The surface this binder covers on RuvC, the Holliday junction resolvase from Herpetosiphon, is a largely hydrophobic helical patch with charged edges, together with a stretch near the C-terminus. The binder is an 86-residue miniprotein that began with two helices against the patch and a strand alongside the target's tail. All structures and binding effects here are computational predictions, with no experimental measurements behind them.

Target sequence: MILALDISAANLGMVVFERATARVVEHAHLDLDARRCTPKQRIILAVQSCQQWLRDYPKLVECVINAPLPKTQPADLIACQRIVGALIGLIYGTGLPVTEISLATAKRQLIGHQYTDRASLMLAAAMYFDADYSEYEASALALIVGYNQELFKRNKQQVADMRHFALLKA

Starting binder: MKFRITLRRGRDGRREAIVEPLDDDSARARAVRRALKEIFPGRTPEEVLEFLEAFGFLFAERLEIRVSRDDRAVTLDVEIRPFSLN

Predicted structure:
Amino acid sequence: MILALDISAANLGMVVFERATARVVEHAHLDLDARRCTPKQRIILAVQSCQQWLRDYPKLVECVINAPLPKTQPADLIACQRIVGALIGLIYGTGLPVTEISLATAKRQLIGHQYTDRASLMLAAAMYFDADYSEYEASALALIVGYNQELFKRNKQQVADMRHFALLKA
Amino acid sequence: MKFRITLRRGRDGRREAIVEPLDDDSARARAVRRALKEIFPGRTPEEVLEFLEAFGFLFAERLEIRVSRDDRAVTLDVEIRPFSLN
């Protein structure tokens, strides 16, 4: 089983994925918005929820998270990195490896460069995993797809052979 | 899953997109149609076809699109058989 986390200052998307069955085992999102949480409460909620899943899923063997990108230093970037540091420390403390991947790259791999908006992301998640996911859960699923590209890759010729397109007049 | 997309100009001249089911109403099918209702308004028929082909390339084992056009609207009847991972 793989744990995927989409970590931001205001939201945490969480997914447990089973590679052998290609199935989503559990999905959730946490609302860490400043109107709901102090900076300390964001960290506590994130850590408590992740601890619970680490206990609930002892078959977890690895974790994937969104990699930080160098940017102008906004307060949200600092808040995000505090949560990232706390979660990495927690997960390594259980003996699980953590891999960081680019969320922007993973989203583009999932749905293409011109379709990175929230509706397209949620659409792709519904198609891959046969359910209705929130934006934040779909972001965590983008990490799963980006991390397991071989599993989701298709032969372009195979797809082209199955397409049918016709023009009809009324 | 099967659905119909009707692309037309509304009374204000803006491009409208109507997405309606043609078969079952699974959770996936509802999620797909909800997303398309957000994506397609304001798009030309050519942009919609381009999207559906790119989407089908990523997700569909089979994609069929039947296009009809009159002086008021372009209608696309779409059938998608999603790619199975198992």

Each mutant was built from and compared with the reference, meaning the best design up to that point.

The first mutant combined Arg62→Ser, Arg66→Val and Pro82→Arg, and was predicted to bind more weakly. Both original arginines, on strand 3, had only grazed the target. Pro82, on strand 4, had rested on target Met127, which its replacement scarcely reached. Losing that nonpolar contact may have mattered, though the replacements were not tested separately.

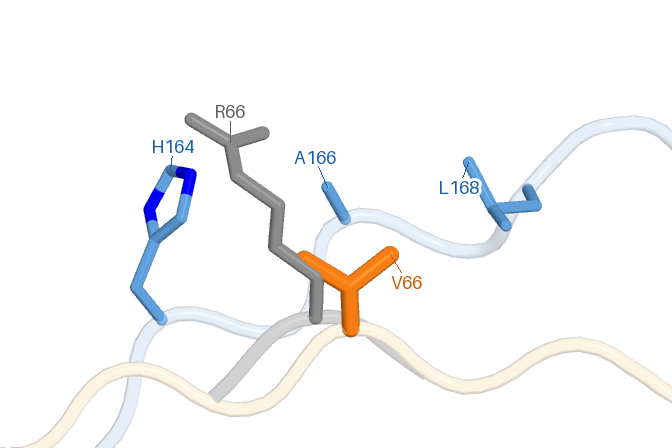
Binder Arg66→Val near target His164, Ala166 and Leu168, with the old side chain gray, the new one orange and target residues blue. Here and below, any dashes link polar atoms that lie close in one sampled model; the text follows the consensus of the predictions, so the two can differ.

With Phe55→Tyr and Arg62→Gln, the modelled interaction got much weaker. Phe55, on helix 2, had lain against target Leu123 and Met127, where an added hydroxyl might be costly to bury. The mutant could not be placed reliably, so that remains a guess.

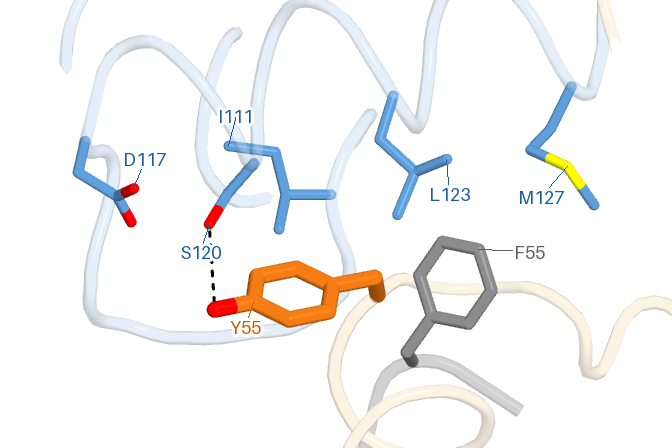
Binder Phe55→Tyr among target Ile111, Ser120, Leu123 and Met127.

Ala35→Asn, on helix 1, left predicted binding about the same. The longer side chain kept alanine's contact with target Leu123 and reached Ala119 and Met122, but binder Phe57 lost target Lys156. The replacement was not kept.

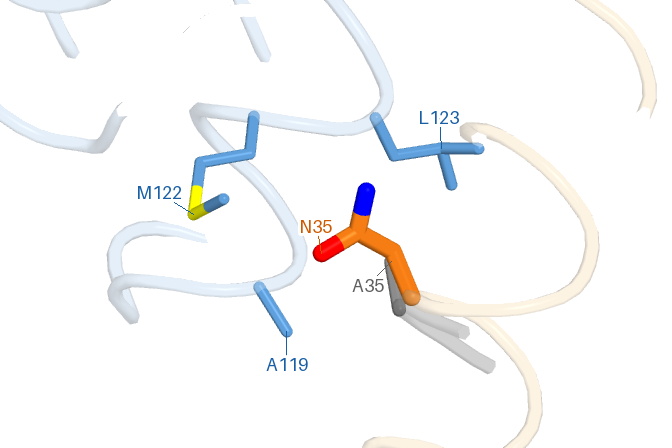
Binder Ala35→Asn beside target Ala119, Met122 and Leu123.

For Val67→Ile, on strand 3, the predicted effect was neutral. Valine had merely brushed target Ala166, Leu167 and Leu168, and isoleucine found no lasting partner, so apparently little was at stake.

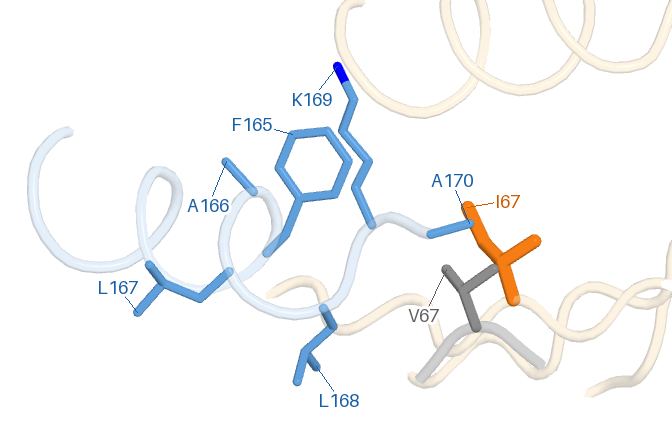
Binder Val67→Ile along the target stretch from Phe165 to Ala170.

Together, Arg28→Leu, Val32→Tyr, Ile65→Phe and Pro82→Tyr had a strongly negative predicted effect. Leucine could not preserve Arg28's salt bridge from helix 1 to target Asp130. Meanwhile, bulky rings replaced smaller side chains that had fitted against target Leu123, Met127 and Phe165. Crowding is plausible, but no dependable complex emerged to show it.

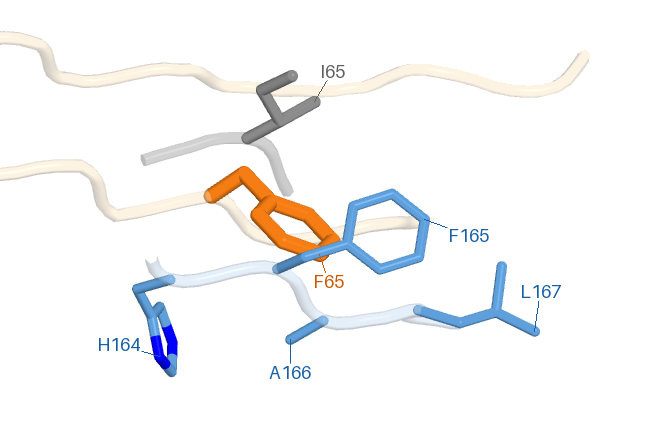
Binder Ile65→Phe, overlaid on the earlier design's pose, near target His164, Phe165, Ala166 and Leu167.

The mutant carrying Phe51→His and Arg69→Ile was predicted to bind more weakly. On helix 2, Phe51 had touched target Tyr115 and Leu123, whereas the smaller, more polar histidine held only Tyr115. Position 69, on strand 3, lost its faint contact with target Leu168. Thinner hydrophobic packing could account for the result.

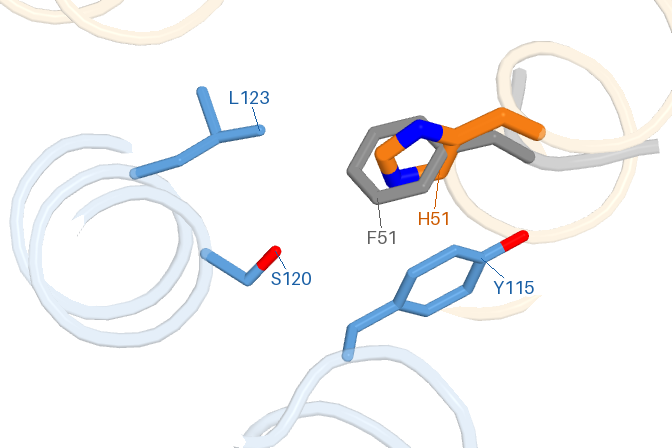
Binder Phe51→His with target Tyr115, Ser120 and Leu123.

Glu53→Arg on helix 2, paired with Ala60→Gly in the following loop, weakened the modelled interaction. Glu53 had a backbone hydrogen bond with target Arg163, and Ala60 had skimmed target Val159. Repulsion between arginines or a floppier loop could be responsible, although the mutant's placement was uncertain.

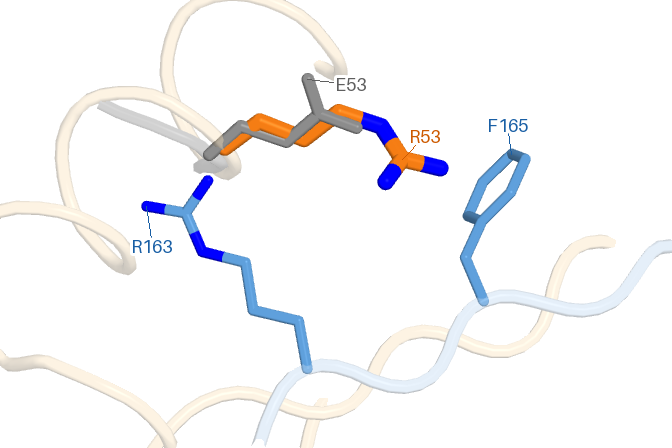
Binder Glu53→Arg, superimposed on the earlier design's pose, beside target Arg163 and Phe165.

Leu58→Gln, on helix 2, had a positive predicted effect, and this mutant replaced the starting design as the reference. Leucine had leaned on target Ile111 and made a backbone hydrogen bond with Arg154. Glutamine instead lightly touched target Gln109 through Gly112, Tyr128 and Arg154. An amide may suit these partly polar surroundings, but such faint contacts do not clearly explain the gain.

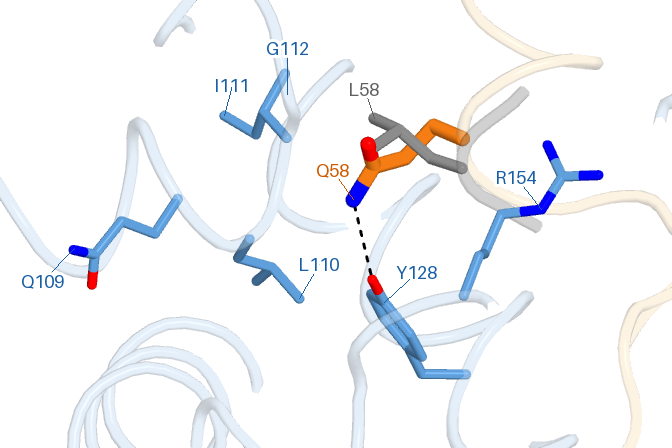
Binder Leu58→Gln near target Gln109 through Gly112, Tyr128 and Arg154.

Next came Arg11→Pro, Ala35→Asn, Gly56→Leu and Arg62→Val, a mutant predicted to bind more tightly. Where glycine had offered no side chain on helix 2, Leu56 met the hydrophobic target residues Leu123 and Met127. Asn35 again reached target Ala119 and Met122, while loop position 11 stayed off the interface. Removing Arg62 sacrificed a salt bridge with target Asp161 but took a like charge away from Arg163. The binder also shifted, and no single replacement can claim the credit. All four were carried forward.

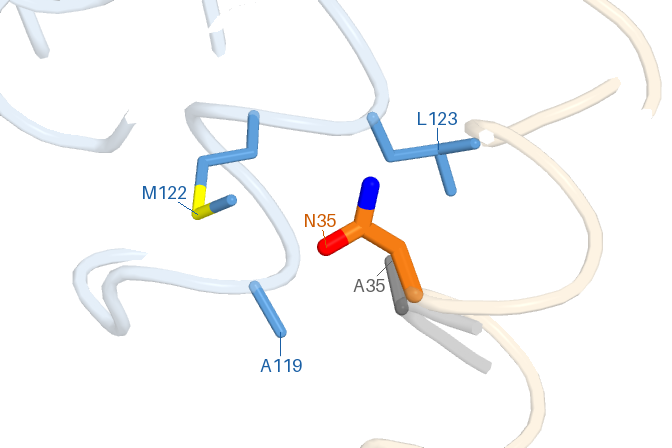
Binder Ala35→Asn with target Ala119, Met122 and Leu123.

Pro82→Leu made the modelled interaction far weaker. Proline had sat against target Met127, and the leucine mutant gave no trustworthy arrangement. Since leucine is also nonpolar, proline's compact shape or backbone restraint probably mattered, consistent with the earlier mutants carrying arginine or tyrosine here.

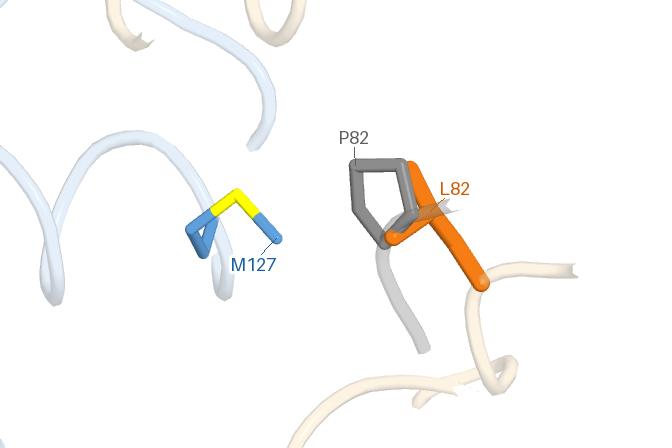
Binder Pro82→Leu next to target Met127.

The predicted effect of Glu53→Pro was strongly negative. In this reference the glutamate lay against target Met162; with proline, the binding geometry was unresolved. Proline restricts the backbone and lacks an amide hydrogen, which may have been awkward for helix 2 in this particular design.

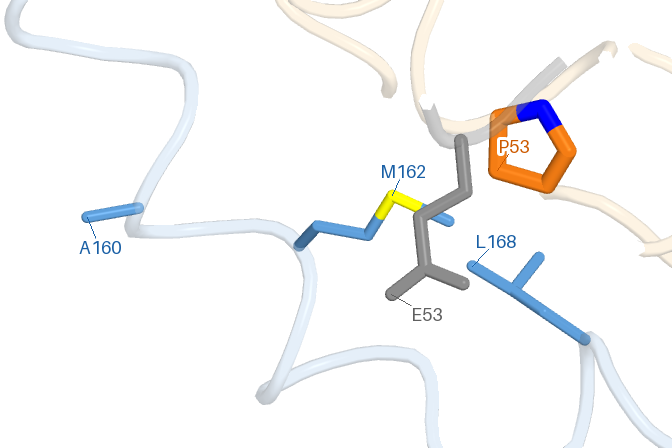
Binder Glu53→Pro near target Ala160, Met162 and Leu168.

With Glu64→Ile and Val67→Leu, both on strand 3, the modelled interaction got stronger. Position 64, previously without a steady partner, now met target Ala166. Position 67 traded packing against target Phe165 and Leu168 for main-chain hydrogen bonds with Leu168 and Ala170. The binder moved, bringing its Glu53 onto target Phe165. Isoleucine favors strands, and the pair may have improved pairing with the target's nonpolar tail. Both joined the reference.

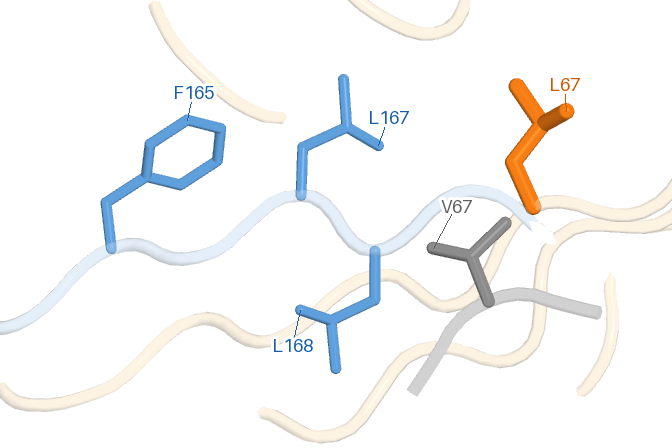
Binder Val67→Leu beside target Phe165, Leu167 and Leu168.

A mutant with Gln58→Met, Ser68→Asp and Asn86→Ala was predicted to bind much more weakly. By now Gln58 was hydrogen-bonded to the backbone of target Ile111, a role methionine's side chain cannot fill. Ser68 on strand 3 and the terminal Asn86 had only glancing contacts, with target Ala170 and Ala22 respectively. That makes position 58 the natural suspect, though there was no reliable structure to check.

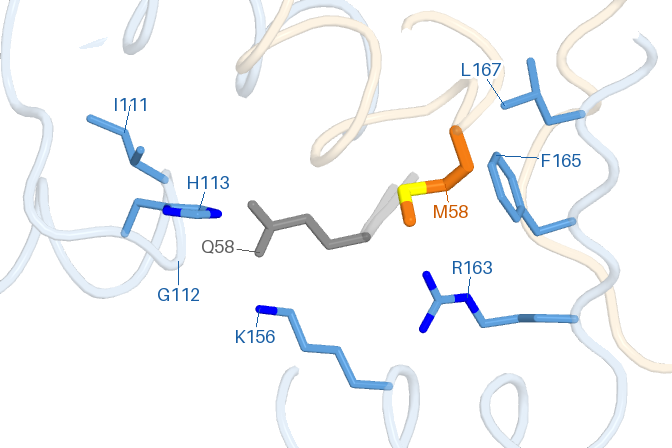
Binder Gln58→Met, overlaid on the earlier design's pose, with target Ile111, Gly112, His113 and Lys156.

Combining Ala31→Trp, Ile39→Trp, Phe55→Asn and Leu56→Phe greatly weakened the modelled interaction. On helix 1, Ala31 had fitted against target Asp132 and Ile39 against target Ala119, perhaps leaving little room for tryptophans. On helix 2, Phe55 had spanned target Ile111, His113, Ser120 and Leu123, with Leu56 alongside. Both crowding and the loss of that aromatic ring are possible causes, but the mutant's position could not be established.

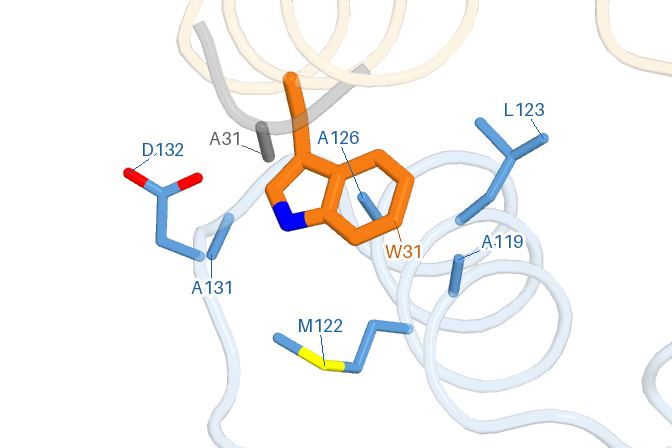
Binder Ala31→Trp near target Met122, Leu123, Ala126 and Asp132.

Asn35→Leu, Ala54→Asp, Gln58→Glu and Phe59→Tyr left predicted binding essentially unchanged. Leu35 added contact with target Met122, and Asp54 stayed peripheral. Glu58 exchanged the hydrogen bond to target Ile111 for a salt bridge with Lys156. Its neighbor Tyr59 retained target Ala124, Met127 and Tyr128, lost Ile111 and hydrogen-bonded to the backbone of Leu110. These trades may have cancelled out, and none was kept.

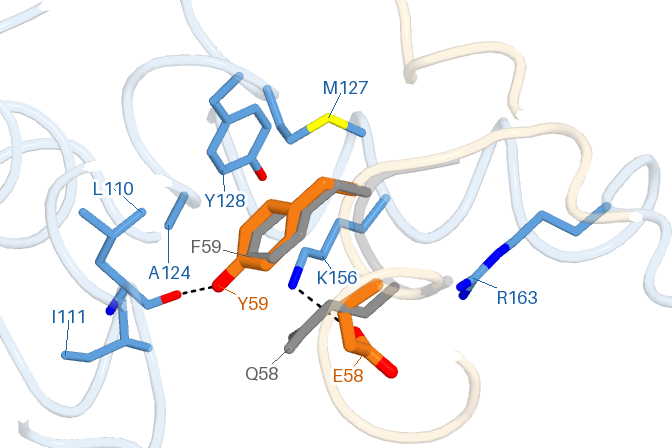
Binder Phe59→Tyr and Gln58→Glu among target Leu110, Ile111, Met127, Tyr128 and Lys156.

Glu53→Pro, tried on the reference that now carried Ile64 and Leu67, had a negative predicted effect. Proline did not maintain glutamate's contact with target Phe165, and binder Phe51 and Phe55 lost target Leu123 and Ile111 respectively. New contacts elsewhere apparently did not compensate.

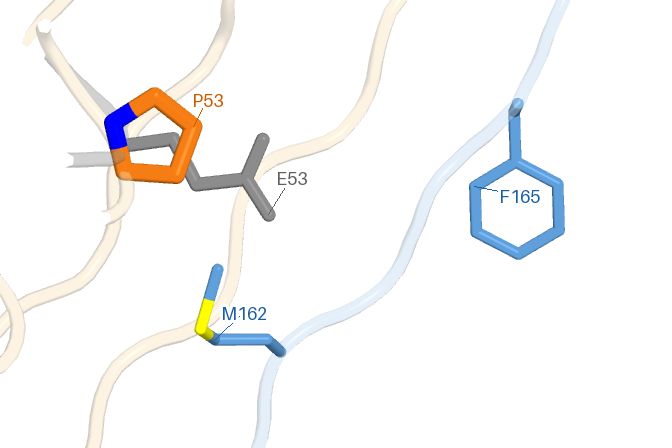
Binder Glu53→Pro beside target Met162 and Phe165.

Phe40→Leu, Pro41→Asp and Glu53→Pro gave a mutant predicted to bind more tightly, and all three were kept. Positions 40 and 41, where helix 1 runs into a loop, had no steady target contact before or after. Yet the binder resettled, with Pro53 against target Phe165, and its Arg28, Leu36 and Ile39 gained target Ala126, Leu123 and Ser120 respectively. Because proline alone had been unfavorable, its companions presumably acted indirectly, perhaps by adjusting how the helices sat.

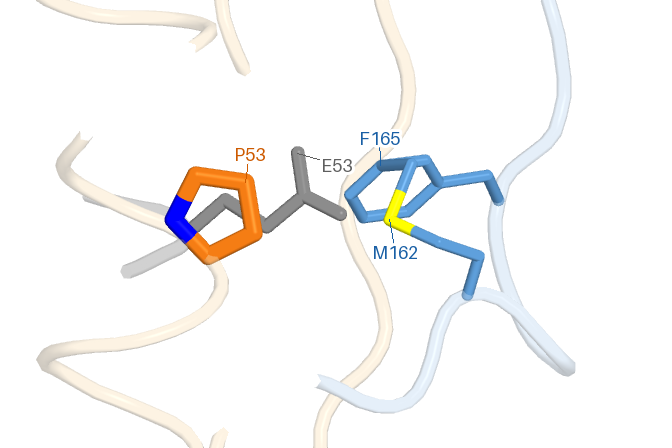
Binder Glu53→Pro with target Met162 and Phe165.

That mutant was the best design overall, predicted to bind far more tightly than the start, and its interface was modelled with confidence. It carried Arg11→Pro, Ala35→Asn, Phe40→Leu, Pro41→Asp, Glu53→Pro, Gly56→Leu, Leu58→Gln, Arg62→Val, Glu64→Ile and Val67→Leu.

Final binder: MKFRITLRRGPDGRREAIVEPLDDDSARARAVRRNLKEILDGRTPEEVLEFLPAFLFQFAEVLIIRLSRDDRAVTLDVEIRPFSLN

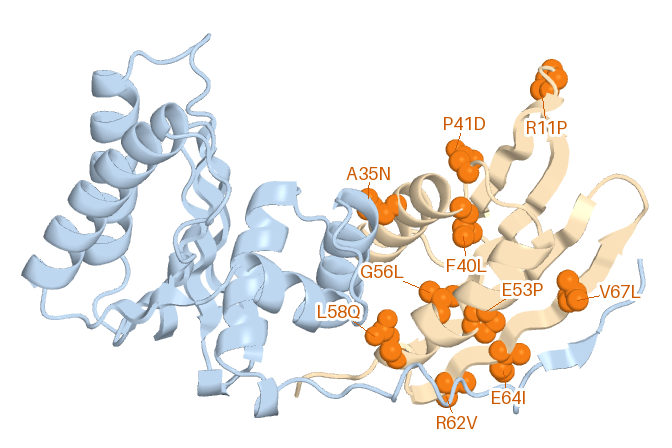
The final complex, with the target pale blue, the binder pale orange and side chains that differ from the start as orange spheres.

Against this target, the predictions favor hydrophobic cover over Leu123 and Met127, supplied by binder Val32, Leu36, Phe55, Phe59, Ile80 and Pro82. At the rim they favor complementary charges, with binder Arg28, Arg34 and Glu38 meeting target Asp130, Asp132 and Arg118. Along the tail they favor nonpolar side chains, with binder Ile64, Ile65 and Leu67 against target His164, Phe165 and Leu167. Binder position 58 appears to suit a polar residue: glutamine was the only replacement to improve predicted binding by itself, and it ended up hydrogen-bonded to target Arg154 and the backbone of Ile111.

The predictions argue against replacing binder Pro82 and, less certainly because those replacements came in groups, against crowding helix 1 with large aromatics or making Phe55 more polar. Proline at binder position 53 is best avoided alone, as it was favored only alongside Leu40 and Asp41.